# Editing a nanobody against ribosomal protein uL22

The target was bacterial large ribosomal subunit protein uL22.

Target sequence: MTATAALRHLRMSPRKLRPLCNEVRGKKVGDAVSFLMACRRKAAVPLLKLVRSAVANADRKGGVDVDNLYIRELLCDQGVTMKRWLTRAKGSASPILKRSSHLKVVLDEFTQ

Starting nanobody, numbered sequentially along its chain: QVQLQESGGGLVQAGGSLRLSCAASGNIRSLYNRGWYRQAPGKEREFVAAILSSGRLYYADSVKGRFTISRDNAKNTVYLQMNSLKPEDTAVYYCASVSLLYWGQGTQVTVSS

Predicted starting complex, target first:
């Protein structure tokens, strides 16, 4: 394991994040970053931030070729769900759920 | 000491073409994966294109079909051929490693209508 990064309490539901996590899990960092940078989905922004943080952590250790890193693990867990109330036209309220997520990435060197 | 140097920017009329170059020098083992990014005044820096050591290419939707990224391995130089230029393409164009750790100084591209 070369480096990790985490993003906790992200105000975005796992439902929007997991498809992109599945697309980039297992990729070399170059492919993952390029895919996320070309992707116009809002969920790509925090994932790119997460991956870039892990790359920077690996670079700070030294002795690592960052272009040879790959995403070994990418976890997207459900965080706290907050309730909000929407006033309906008939004088009653409906709940609105505000979901959150926790992200963790593990990078490793792709050797041999 | 890694250095990225862009060239080829300038002023061009809409519908015209430019070719940008990005030469890499120094300790360059981590610079085979390179990309182009641009920033217009008052806007966030955005992705344009990338070329990986595998040969795989990536493009932003806004430039697909108009821009072509390529590499000359012998010169360690990456190119961006920009065709059918629009005023919206006006920006400072930056070359960077795909890791986003190393950046060039940028070259101005201005597309007049």
């Amino acid at each position: 394991m070369t480096a990790t990064a985490a993003l906790r309490h992200l105000r975005m539901s796992p439902r929007k994040l997991r498809p992109l996590c599945n697309e980039v899990r297992g990729k070399k960092v170059g492919d993952a970053v390029s895919f996320l940078m070309a992707c116009r989905r809002k969920a790509a922004v925090p994932l790119l931030k997460l991956v870039r943080s892990a790359v920077a952590n690996a670079d700070r250790k030294g002795g690592v070729d960052v272009d040879n890193l790959y995403i070994r693990e990418l976890l997207c867990d459900q965080g706290v769900t907050m309730k909000r109330w929407l006033t309906r036209a008939k004088g009653s309220a409906s709940p609105i759920l505000k979901r959150s997520s926790h992200l963790k990435v593990v990078l490793d060197e792709f050797t041999q | 000491q890694v250095q990225l140097q862009e060239s080829g920017g300038g002023l061009v009329q809409a519908g015209g073409s430019l070719r940008l170059s990005c030469a890499a020098s120094g300790n360059i083992r981590s610079l085979y994966n390179r990309g182009w990014y641009r920033q217009a005044p008052g806007k966030e820096r955005e992705f344009v294109a990338a070329i990986l050591s595998s040969g795989r290419l990536y493009y932003a939707d806004s430039v697909k079909g108009r821009f072509t990224i390529s590499r000359d391995n012998a010169k360690n130089t990456v190119y961006l051929q920009m065709n059918s230029l629009k005023p919206e393409d006006t920006a400072v164009y930056y070359c960077a490693s795909v890791s986003l750790l190393y950046w060039g100084q940028g070259t101005q591209v201005t597309v007049s209508s």

All structures and binding effects described here were predicted by computation, not measured.

## 1. R56S, S99L

Binder R56, in CDR2, formed a salt bridge with target D31, while S99, in CDR3, grazed target V55, V66 and D67. Predicted binding was about level with the starting design, which remained the reference. S56 hydrogen-bonded to D31, and L99 nestled against target V29, V33 and V66, but binder L101 lost contacts. Gains and losses may have cancelled.

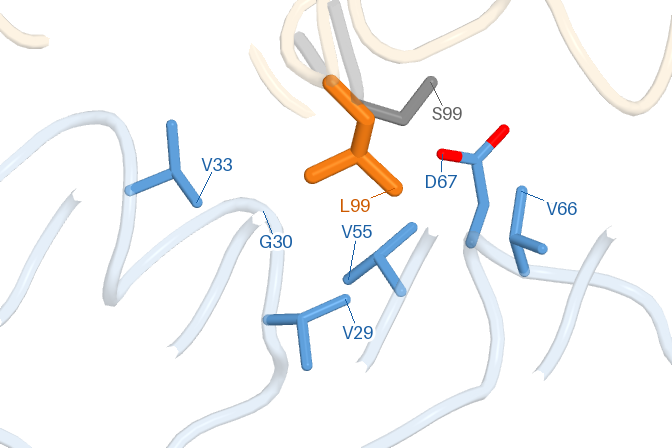
S99L near target V29, V33 and V66, with the old side chain gray, the new one orange and target residues blue. In every panel, a dashed line is a polar contact in that particular model; the text counts only contacts that most of the models share.

## 2. L52R, R56G, S99G

Binder L52, in CDR2, rested on target G30 and D31, R56 paired with D31, and S99 made only glancing contact. The candidate's predicted affinity fell sharply. No reliable binding pose emerged; arginine may have fitted poorly, or the glycines loosened the loops.

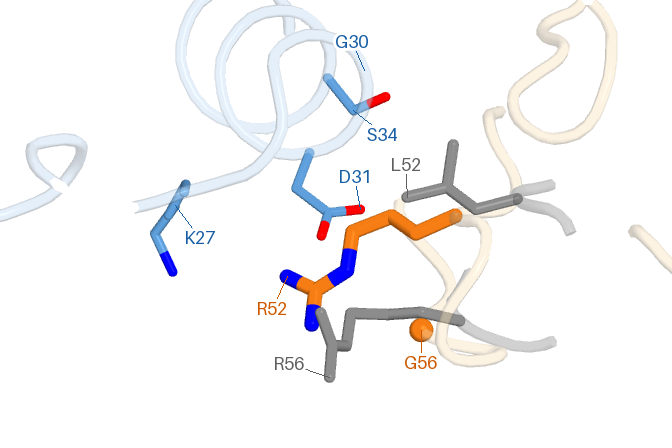
L52R and R56G near target G30, D31 and S34.

## 3. V98S, L100Y

In CDR3, V98 lay against target G30 and V33, and L100 against target R52. The prediction was a steep decline from the reference. The complex could not be modelled confidently, though serine plausibly removed useful nonpolar packing.

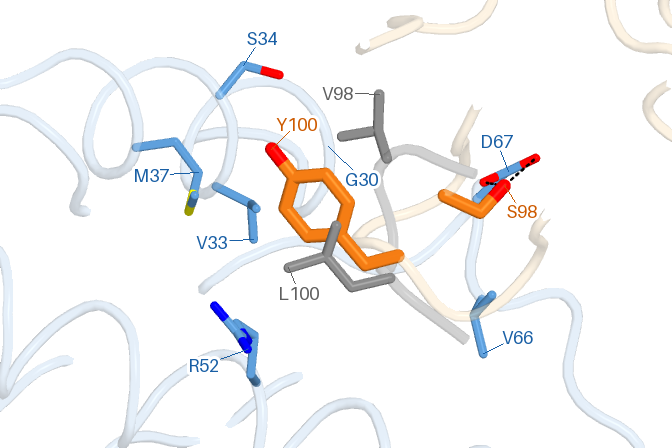
V98S and L100Y near target G30, V33 and R52.

## 4. S30R, L100E, L101Y

S30, in CDR1, skimmed target D65, V66 and D67. Binder L100 touched target R52, and L101 covered target V55, D59 and V66. Given these edits, binding was expected to be much diminished. The pose was uncertain, but replacing both leucines may have disrupted the hydrophobic face of CDR3.

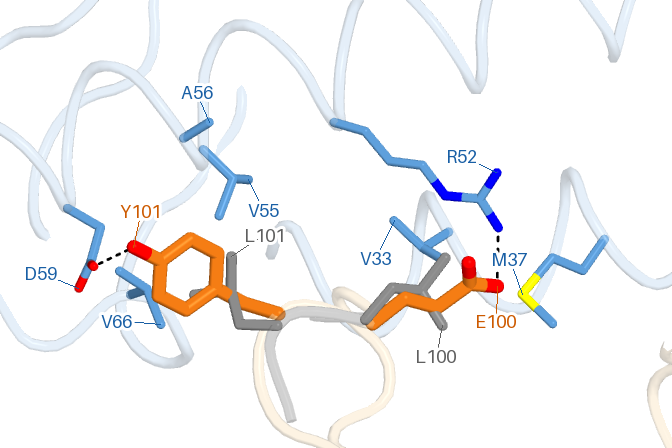
L100E and L101Y near target R52, V55, D59 and V66.

## 5. Y58E, L100Q

Y58, in CDR2, hydrogen-bonded to target D31 and lay across target S34 and F35; binder L100 met target R52. The modelled interface was likely far worse than the reference's. No dependable pose was found. Glutamate removed an aromatic ring and could have repelled D31, although L100Q may also have contributed.

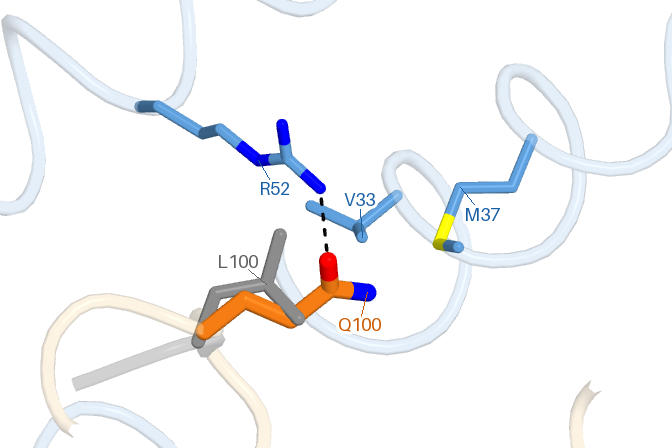
L100Q near target V33, M37 and R52.

## 6. V98I

This edit added one carbon to binder V98, which sat against target G30 and V33. The candidate was predicted to bind less tightly than the reference. I98 kept both contacts, but binder L101 lost target V66, suggesting that the extra bulk shifted this version of CDR3.

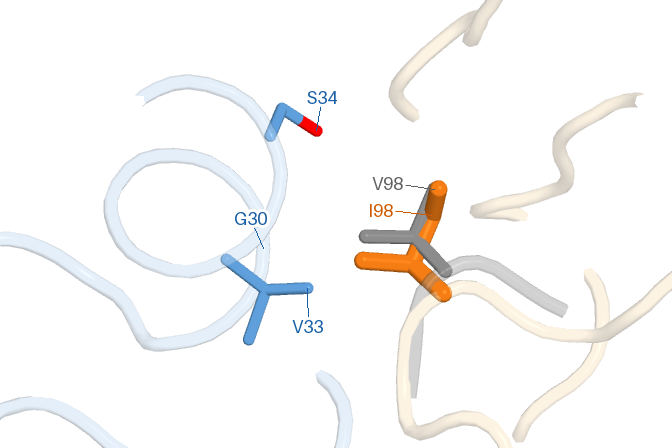
V98I near target G30, V33 and S34.

## 7. N33Y, L101R

N33, in CDR1, touched target D67, and binder L101 met target V55, D59 and V66. Computed binding showed a large loss relative to the reference. With no trustworthy pose, the cause was unclear; either larger side chain could have crowded the interface.

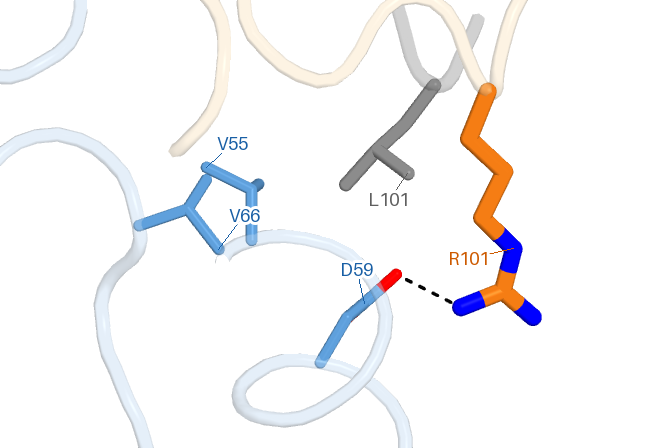
L101R near target V55, D59 and V66.

## 8. L52Q, Y59N

Binder L52 rested on target G30 and D31, while Y59 only brushed target A38. Predicted affinity decreased greatly. The nanobody could not be placed reliably. Position 52 may prefer a nonpolar side chain, or Y59 may have supported CDR2.

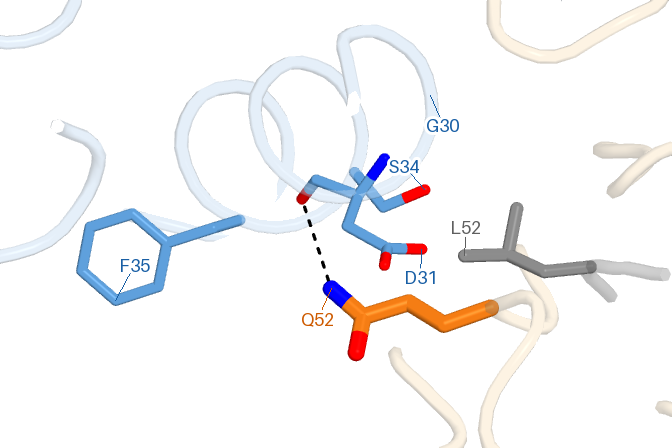
L52Q near target G30, D31, S34 and F35.

## 9. Y58F, S99R, L100V

Binder Y58 engaged target D31, S34 and F35, S99 grazed the region around target V66, and L100 touched target R52. The calculation indicated a severe decline from the reference. No clear pose emerged to distinguish the effects of a missing hydroxyl, a charge near valines and a shortened side chain.

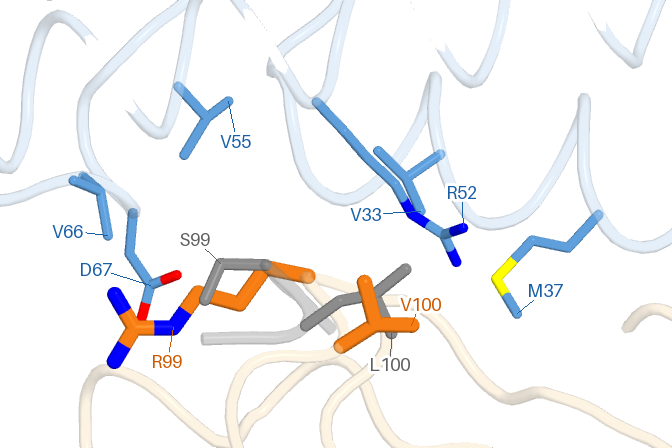
S99R and L100V near target V33, R52, V55 and V66.

## 10. S30R, L52P

Binder S30 hardly reached target D65, V66 and D67, whereas L52 lay on target G30 and D31. With these edits, binding was expected to improve, and the candidate became the reference.

R30 formed a salt bridge with target D59, and P52 added target S34 to leucine's contacts. Binder N33 now touched target G30, and binder S54 hydrogen-bonded to target D31. Proline's compact, rigid ring may have settled CDR2 against the helix, but neither edit was tested alone.

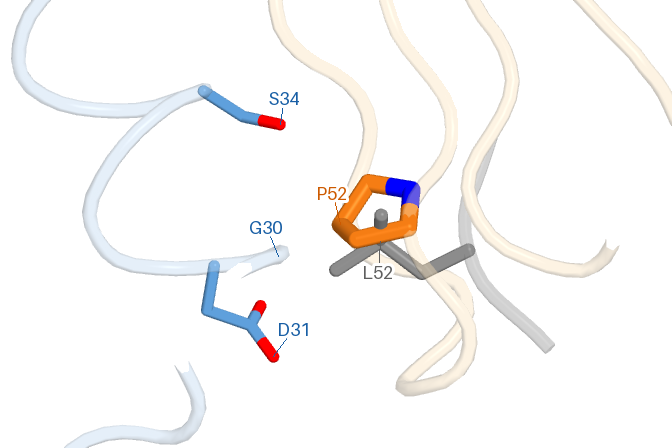
L52P near target G30, D31 and S34.

## 11. S54K, V98L

Binder S54 hydrogen-bonded to target D31, and V98 touched target V33. The predicted interface was likely much poorer than the reference's. L98 reached target M37 and made a backbone hydrogen bond to target R52, but K54 gave up the D31 bond and approached target K28. Repulsion between the lysines may have outweighed the new contacts.

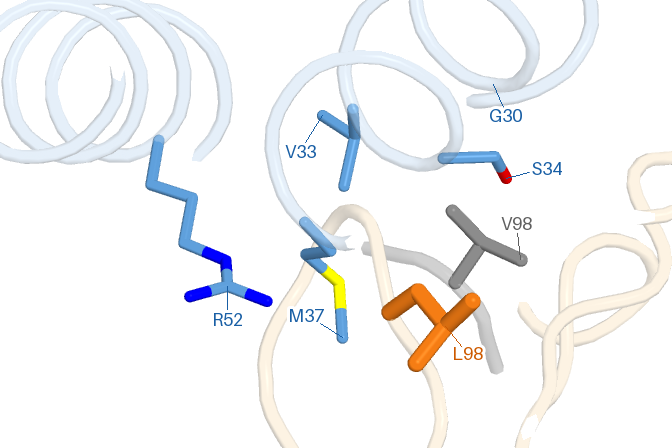
V98L near target V33, M37 and R52.

## 12. R30Y, P52Q

Binder R30 paired with target D59, and P52 fitted against target G30, D31 and S34. The complex was predicted to hold far less tightly than the reference. Its geometry was unresolved. Glutamine at binder position 52 had again accompanied a large loss, hinting at a poor fit without isolating one.

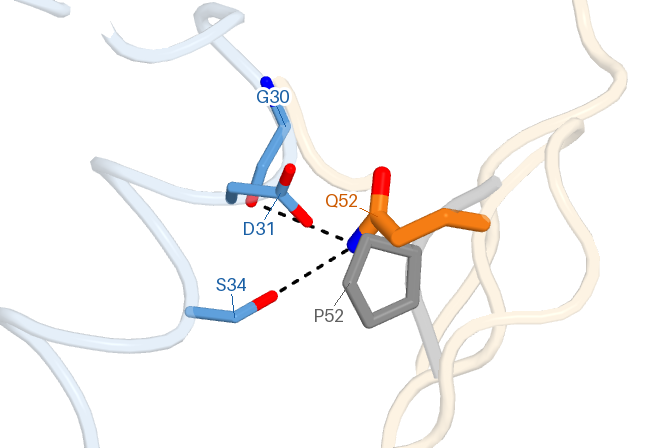
P52Q near target G30, D31 and S34.

## 13. L31F, S54D

L31, in CDR1, brushed target D67, and binder S54 hydrogen-bonded to target D31. Modelled binding showed a heavy loss against the reference. F31 leaned on D67, and D54 made a backbone hydrogen bond to D31 but brought two negative charges together. Their repulsion may have shifted the nanobody, which lost its salt bridge to target D59 and packing on target G30.

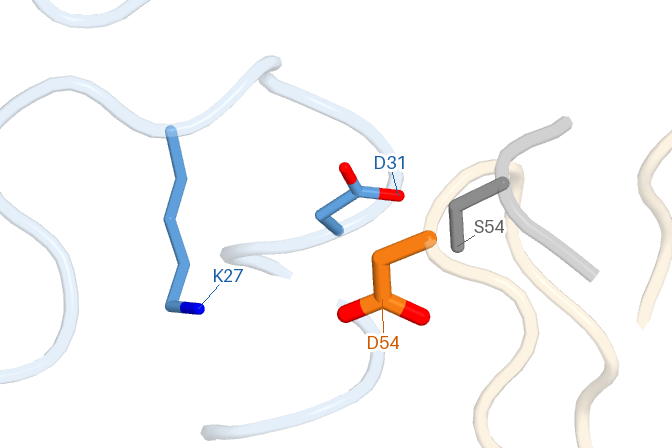
S54D near target K27 and D31.

## 14. R30K

This edit kept the positive charge of binder R30, the partner of target D59. Predicted affinity was roughly maintained, and the reference kept arginine. K30 formed no salt bridge and merely skimmed target D65 and D67. The bridge therefore seemed dispensable, indirectly pointing to proline in candidate 10.

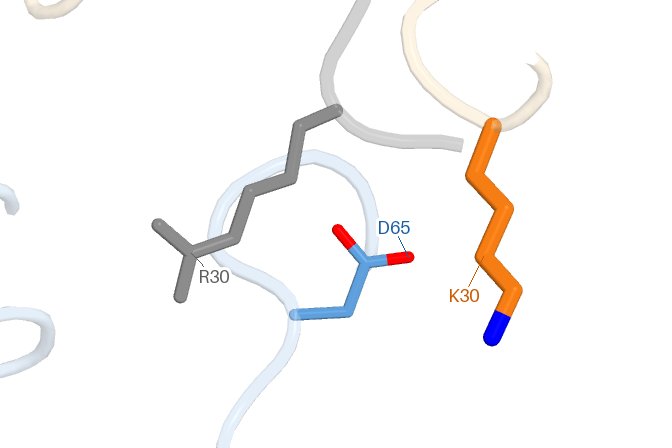
R30K near target D65, with the old binder laid onto the new pose.

## 15. S99L

Binder S99 made only faint contact with target R52, V55 and V66. The prediction was an improvement, making this the new reference.

L99 packed against target V29, V33 and V66, and binder S53 gained a hydrogen bond to target D67. Leucine probably buried a hydrophobic patch that serine was too small and polar to cover. In candidate 1, R56S or the different surrounding sequence may have masked this benefit.

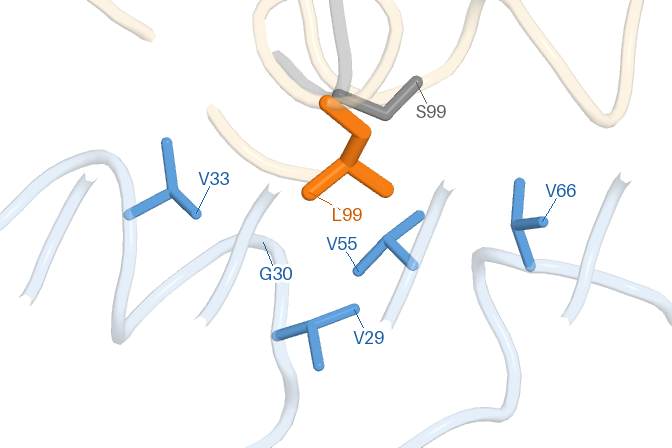
S99L near target V29, V33, V55 and V66.

## 16. N33D, R56S

Binder N33 touched target G30 and hydrogen-bonded to target D67, while R56 paired with target D31. Given these edits, weaker binding was expected. D33 sat near the like-charged D67, binder S53 lost its bond to that residue, and S56 scarcely reached D31. Both edits made the binder less positive beside acidic residues, a plausible cause.

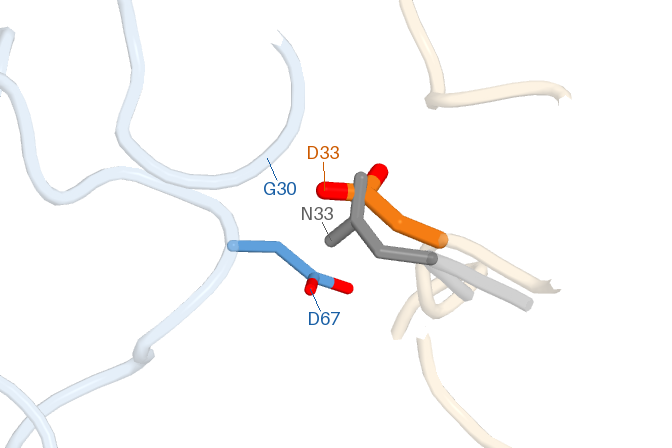
N33D near target G30 and D67.

## 17. L31V, N33S, V98I

Binder L31 had no stable target contact, and N33 engaged target G30 and D67. V98 touched target V33 and M37, with a backbone hydrogen bond to target R52. The modelled interface was likely better than the reference's, and all three edits were kept.

V31 also lacked steady contact, S33 preserved the D67 bond, and I98 retained valine's contacts. Binder S53 traded its D67 hydrogen bond for packing, L99 also reached D67, and Y58 gained packing on target D31. V98I alone had been unfavorable in candidate 6, so the altered surroundings may have accommodated it; the contacts did not single out a responsible edit.

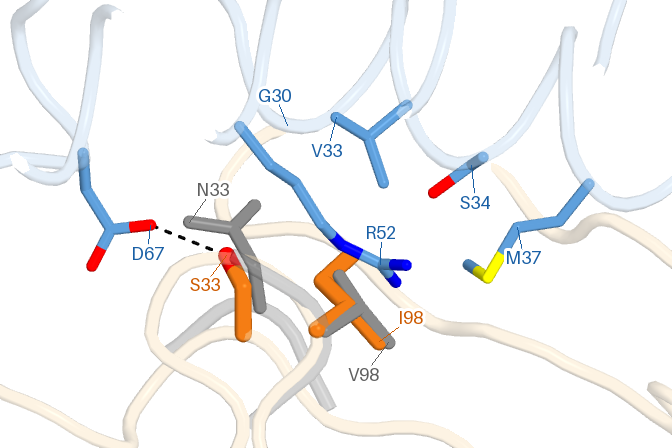
V98I and N33S near target V33, M37, R52 and D67.

## What the predictions favored

The best design was candidate 17, carrying S30R, L31V, N33S, L52P, V98I and S99L. It was predicted to bind far better than the start, with a confidently modelled interface.

Final sequence: QVQLQESGGGLVQAGGSLRLSCAASGNIRRVYSRGWYRQAPGKEREFVAAIPSSGRLYYADSVKGRFTISRDNAKNTVYLQMNSLKPEDTAVYYCASILLLYWGQGTQVTVSS

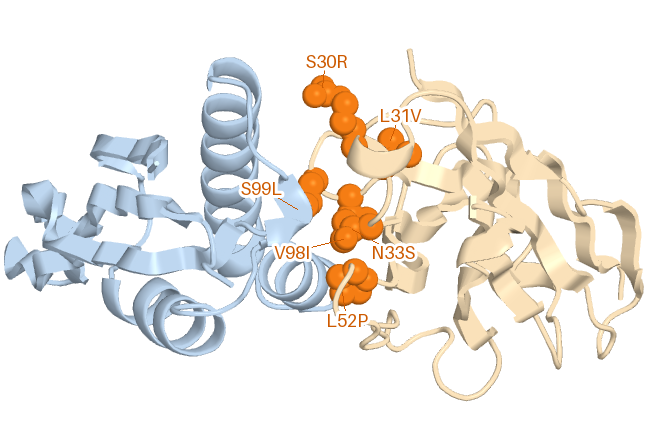
The final complex, with the target pale blue, the binder pale orange and side chains that differ from the start as orange spheres.

The predictions favored an aliphatic CDR3 against this largely helical site. The clearest case was leucine at binder position 99, covering the target's cluster of valines. Position 98 suited valine or isoleucine, depending on context. Every replacement of L100 or L101 accompanied a large predicted loss, though always alongside other edits. The untested framework aromatics Y37 and F47 covered target M37.

Around target D31, the favored binder combined compact P52 with hydrogen-bond donors S54 and Y58 and positively charged R56. Target D67 was suited by a small, neutral hydrogen-bonding residue at binder position 33, while position 30 accepted arginine or lysine.

Though drawn from combined edits, the predictions argued against acidic residues at binder positions 33, 54 and 58, lysine at 54 beside target K28, and long polar side chains at binder position 52.